# Mutating a minibinder against a Sulfurimonas periplasmic protein

The target was a periplasmic protein from Sulfurimonas sp.

Target sequence: MKTLLLISLITLNILFAQNTAKTNPYLHGDHFPKGYFLIPHAMPHFMHIYMKEGGSLELEDLTEKQEAIIENSFDKTPPKVMKLAKEIQALESQVVFSVIEEGKSAEALDKILNNIASKRKEMTILKIGCLNIFKSTLTPKQFNTLKALAKAQAKH

Starting binder: SLRAFIERLRDALDDMDAAEESGDPEALSEASATVAQLVAFDAFFFGSDEFDEFMSLYASGRLTLELLREFAEEVIEDLEEEIEEDEQ

Predicted starting complex, target first:
Amino acid sequence: MKTLLLISLITLNILFAQNTAKTNPYLHGDHFPKGYFLIPHAMPHFMHIYMKEGGSLELEDLTEKQEAIIENSFDKTPPKVMKLAKEIQALESQVVFSVIEEGKSAEALDKILNNIASKRKEMTILKIGCLNIFKSTLTPKQFNTLKALAKAQAKH
Amino acid sequence: SLRAFIERLRDALDDMDAAEESGDPEALSEASATVAQLVAFDAFFFGSDEFDEFMSLYASGRLTLELLREFAEEVIEDLEEEIEEDEQ
């Protein structure tokens, strides 16, 4: 059994994740950073609706090719989201350190603040892209059905 | 489908358990990465309330294997409840 190696590997993975992201000592344990998106909860959850149902039964004439396009497009998204979240948190931690420990002005931080904004934009673009795939892949009738289902879910 | 998603997540958890038992660090790294990506998928696409918590723990390097398993099991339980309700 390689119990010591497993512990070291798990610890090493945690330490690698910490190399850029752990430097904000002012976070409370219960107060996780929020708002990785520029538009954090405004968009419908088309993927949830698509996968939940029976939505394929509501989307008349959904083909295997349409299904493959939708599902293949979304498998690549979580790693990109996770990478962006690490980059954003690392940059935000650098800002906090620069202000508190180094006394830097907002003007001195302009570049890093713009970088944070750009990465939050990238996160939002990923979400928009996921919604665009449904419109470009589904027929107008299928897409109208998806929109109606999303409206029904939002009222709940 | 949500059933297919749950099966993928269960399979990844089983791979994690097998990798822990066998002591294969590469297999453990691969299986744990797959579990984390599927939990992130749920949080990102399904609008989980735990998205900010999960991502903060992951991004800050505080996501332990035990915490990852707990998030994954909660995702499975929540999705199974949703499927059960829909079938009634």

All structures and binding outcomes here were computed, not measured.

## L2S

L2S was computed to bind far more weakly. In the binder's first helix, L2 had rested against target M51 and K52, with a backbone hydrogen bond to M51. The variant could not be placed reliably. Serine retains the backbone groups, so the missing hydrophobic side chain probably mattered.

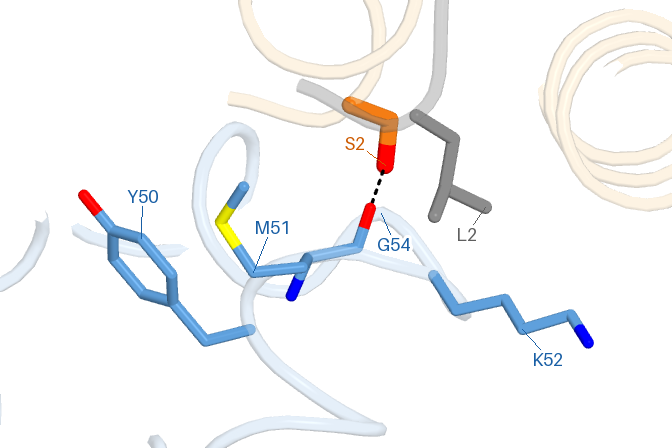
L2S near target M51 and K52, with the old side chain gray, the new one orange and target residues blue. Here and below, any dashes link polar atoms that lie close in one sampled model; the text goes by what most predictions agree on, which may be fewer bonds.

## L2Y and F51L

With L2Y and F51L, predicted engagement was severely impaired, and the pose became uncertain. Tyrosine may have fitted poorly where L2 lay, or leucine may have incompletely replaced F51, which had met target F37 and V81 from the third helix. The mutations could not be judged separately.

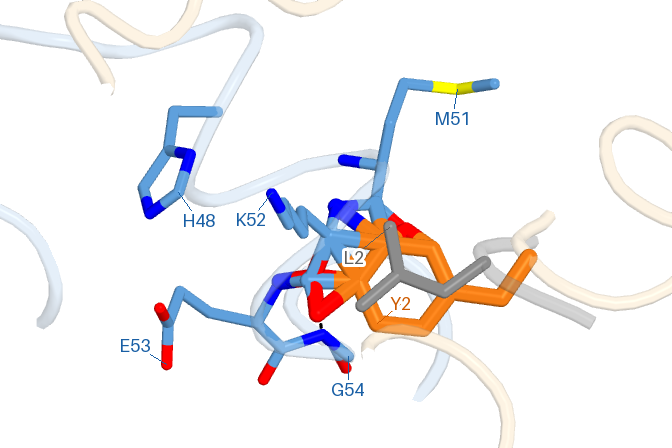
L2Y beside target H48, M51 and K52.

## G23R

The G23R variant had about the same predicted affinity as the parent sequence. Neither glycine nor arginine at this binder loop position touched the target consistently, which plausibly explained the tolerance. The mutation was not kept.

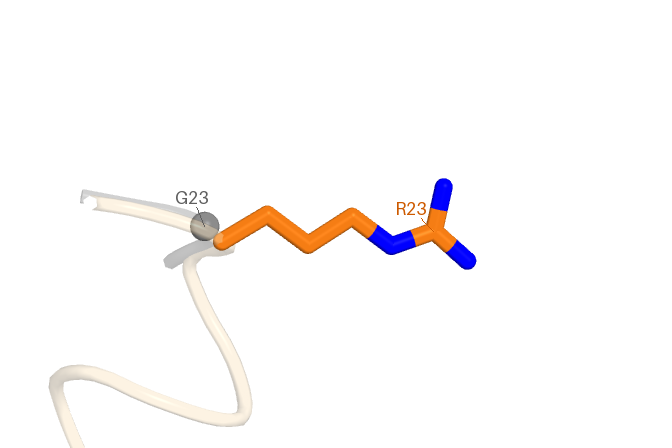
G23R, with the old binder laid onto the new pose and no target residue close enough to draw.

## F5W and G23V

Upon F5W and G23V, the modelled complex formed much less readily, with no dependable pose. Binder F5 had leaned on target M51, where tryptophan may have been too bulky. Position 23 had tolerated arginine, but branched valine could still have strained the loop, so the cause remained open.

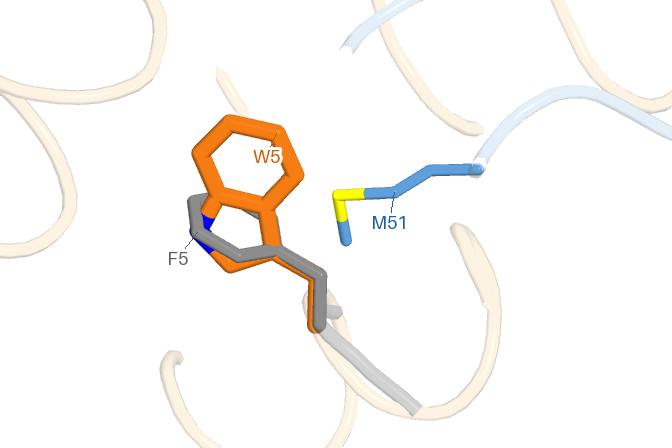
F5W near target M51, with the variant laid onto the earlier design's pose.

## E82M

E82M was flagged for a large predicted affinity loss. From the fourth helix, binder E82 had hydrogen-bonded to target H48 and formed a salt bridge with target K52. Methionine offers similar length without the carboxylate, and the variant's placement was unresolved, suggesting that these polar interactions helped anchor the binder.

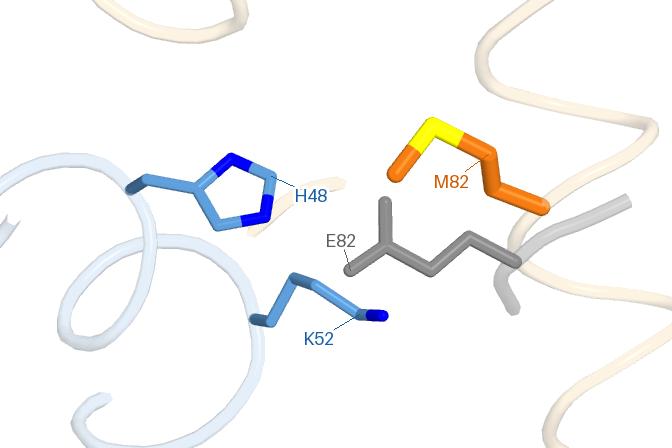
E82M with target H48 and K52.

## F51E

Weaker binding was computed for F51E. It put a negative charge where the binder's ring had met hydrophobic target F37 and V81. No trustworthy pose emerged, but burying a carboxylate there would probably be costly.

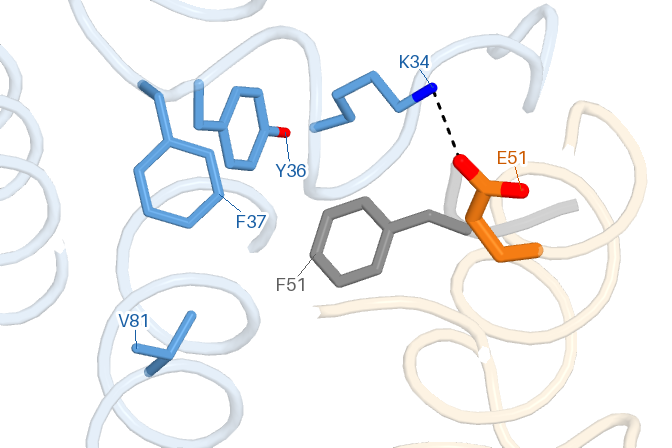
F51E near target Y36, F37 and V81.

## F44M

F44M was expected to enhance engagement. In the second helix, binder F44 had touched target F37, T77, V81, L126 and K127, with a backbone hydrogen bond to K127. The more flexible methionine lay against just P78 and V81, so the contacts did not explain the gain. This variant became the parent sequence.

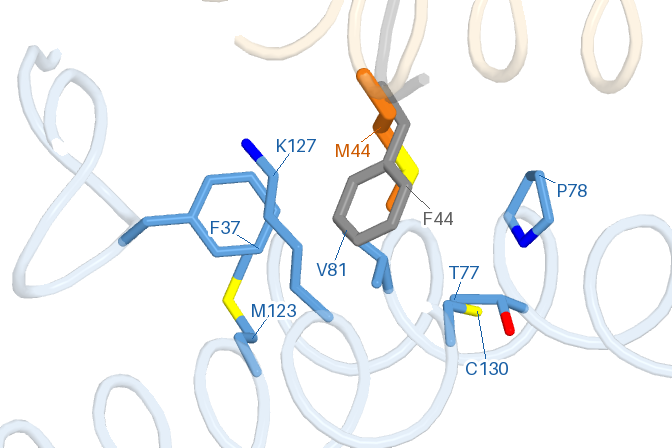
F44M among target F37, T77, P78, V81 and K127.

## D52L

The D52L variant suffered a steep drop in predicted affinity. Binder D52, in the third helix, had touched target K34 and hydrogen-bonded to the backbone of G35. Leucine's side chain cannot make such a bond, which may explain why the variant lacked a convincing pose.

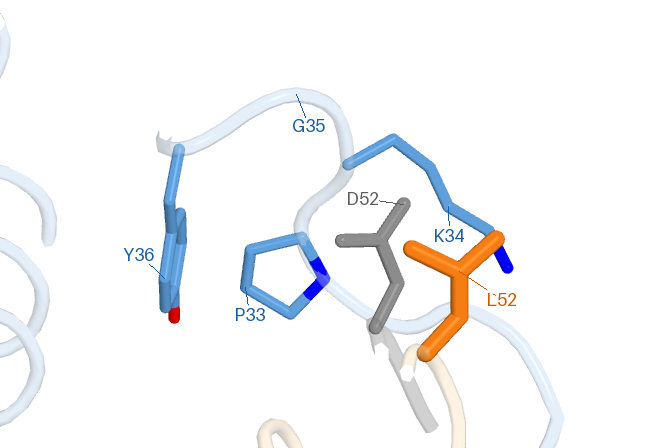
D52L near target K34 and G35, with the variant laid onto the earlier design's pose.

## E30R and M55L

With E30R and M55L, the complex was predicted to form more readily. Binder position 30, in the second helix, had no lasting target contact before or after. In the third helix, M55 had touched target V81 and M82, whereas L55 met Y36, M82 and A85. Binder Q37 also gained contact with M82. Leucine may have fitted this hydrophobic surface better, but the charge reversal could also have contributed. Both mutations were carried forward.

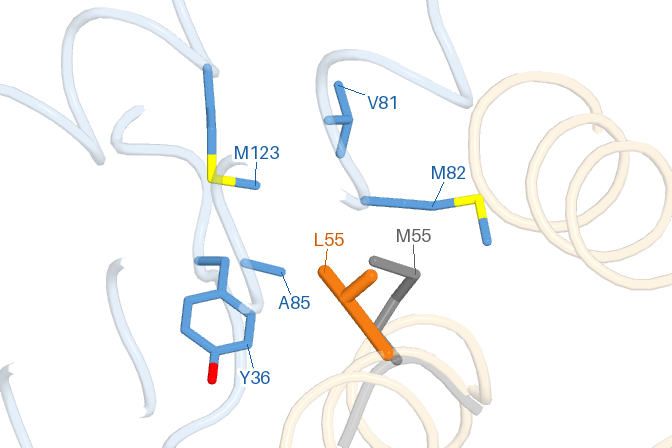
M55L with target Y36, V81, M82 and A85.

## A40V

A40V was flagged for a predicted affinity gain. In the second helix, alanine had touched target M82, and valine reached P78 as well, probably filling spare hydrophobic space. Among other shifts, binder M44 exchanged P78 for T77, and binder F51 regained target V81. A40V joined the parent sequence.

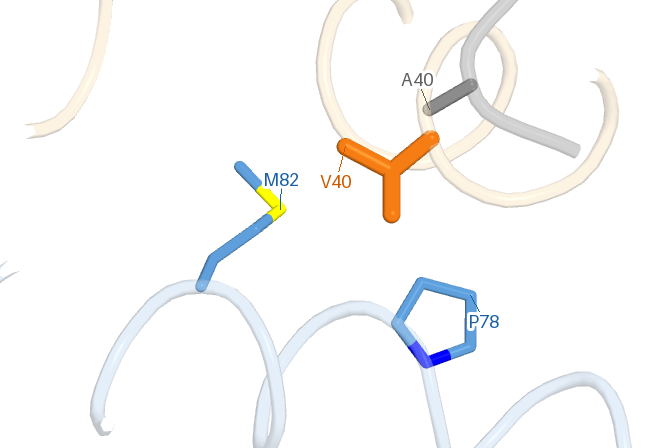
A40V beside target P78 and M82.

## F41Q

Computed binding was essentially unaltered by F41Q. Binder F41, in the second helix, had contacted target M47, M51, F74 and P78. Glutamine kept F74 and P78 and added hydrogen bonds to D75 and the F74 backbone, while binder F5 and F46 also reached F74. These gains apparently balanced the lost hydrophobic packing. The parent sequence stayed unchanged.

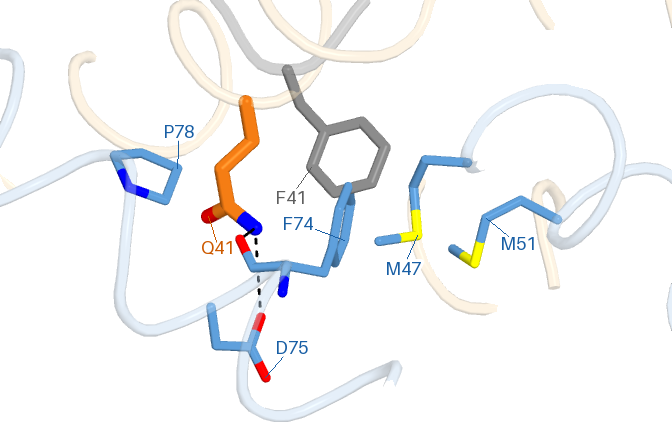
F41Q among target M47, M51, F74, D75 and P78.

## M44F and S56N

Together, M44F and S56N were expected to impair engagement. Binder F44 recovered target L126 and K127, including the backbone hydrogen bond. In the third helix, N56 kept serine's contact with target F32 and its hydrogen bond to Y36, and added a bond to the P33 backbone. Binder L55, however, lost target M82. The contacts offered no clear explanation, and neither mutation could be singled out.

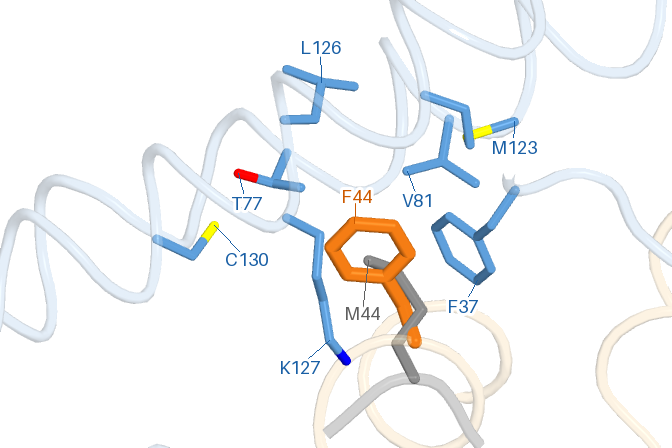
M44F with target F37, T77, V81, L126 and K127.

## F41Q and M44F

The variant combining F41Q and M44F gained predicted affinity. Binder Q41 again hydrogen-bonded to target D75 and the F74 backbone, while F44 reached L126 and K127, and binder V40 added target V81.

F41Q alone had been neutral on this parent sequence, so phenylalanine at 44 appeared useful alongside glutamine, although methionine had been preferred alongside F41. Perhaps removing the ring at 41, one helical turn away, let the ring at 44 settle better. Both mutations were carried forward.

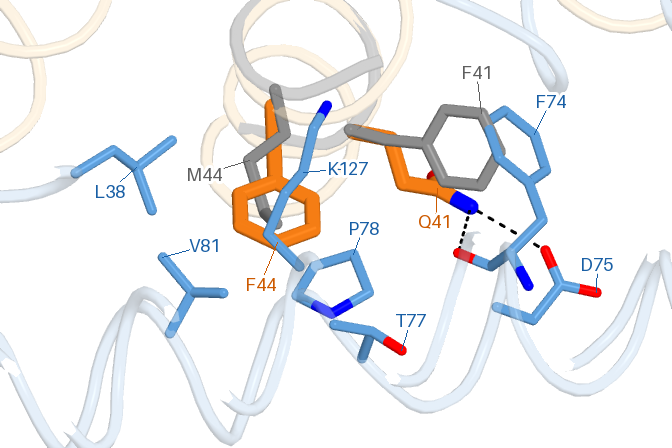
F41Q and M44F with target F74, D75, T77, P78, V81 and K127.

## S56N

Upon S56N alone, the modelled complex formed less readily. Binder S56 had touched target F32. Asparagine retained this and hydrogen-bonded to Y36 and Q89, but binder D52 and L55 lost target F37, including D52's hydrogen bond to its backbone. The larger side chain may have disturbed the fit against this target loop, and perhaps also contributed to the earlier loss with M44F.

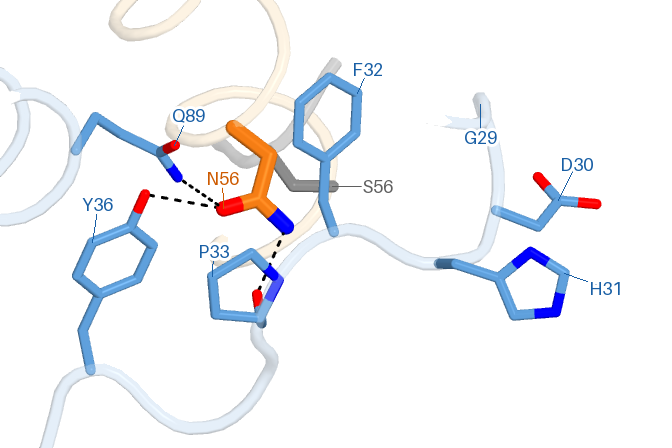
S56N near target F32, Y36 and Q89.

## F51R

F51R was flagged for a large predicted affinity loss. Binder F51 had been nestled against target L38 and V81, whereas arginine found no stable partner, and neighboring D52 lost its hold on target F37. With both charges disfavored, position 51 appeared to need a hydrophobic side chain.

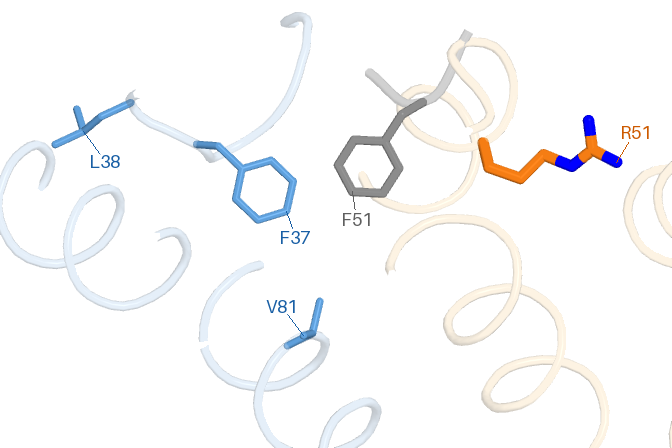
F51R with target F37, L38 and V81.

## R30E and L67Q

R30E with L67Q was computed to weaken binding. Neither binder position contacted the target steadily before or after, although binder D52 and L55 lost target F37. Glutamine at 67 might have loosened the packing of the fourth helix, or the charge reversal might have acted at a distance. Direct contacts could not decide between them.

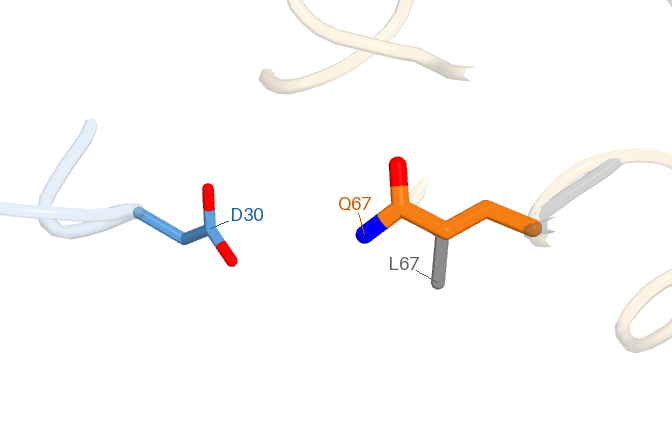
L67Q with target D30, the old binder laid onto the new pose.

## What the target wants from a binder

The best design came from the F41Q and M44F variant. It differed from the start by E30R, A40V, F41Q and M55L, with F44 restored, and had far better predicted binding and a confidently modelled interface.

Final binder: SLRAFIERLRDALDDMDAAEESGDPEALSRASATVAQLVVQDAFFFGSDEFDEFLSLYASGRLTLELLREFAEEVIEDLEEEIEEDEQ

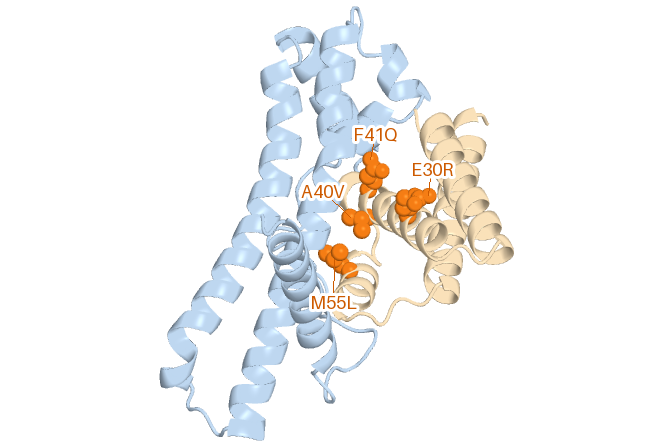
The final complex, with the target pale blue, the binder pale orange and side chains that differ from the start as orange spheres.

The predictions favored a hydrophobic center against target P78, V81, M82 and A85, supplied by binder V40, F51 and L55, although leucine at 55 was never tested alone. Binder F45 and F46 covered target M47 and F74 but were never mutated. Positions 41 and 44 were best chosen together, with glutamine hydrogen-bonding to target D75 and the F74 backbone, and phenylalanine reaching L126 and K127.

Around that center, the predictions favored binder L2 against target M51, a carboxylate at 82 for target H48 and K52, aspartate at 52 for the backbone of target G35 and F37, and a small serine at 56 beside target F32. They disfavored serine at 2, either charge at 51, hydrophobic replacements for D52 or E82, and asparagine at 56, whose extra hydrogen bonds came with weaker predicted binding.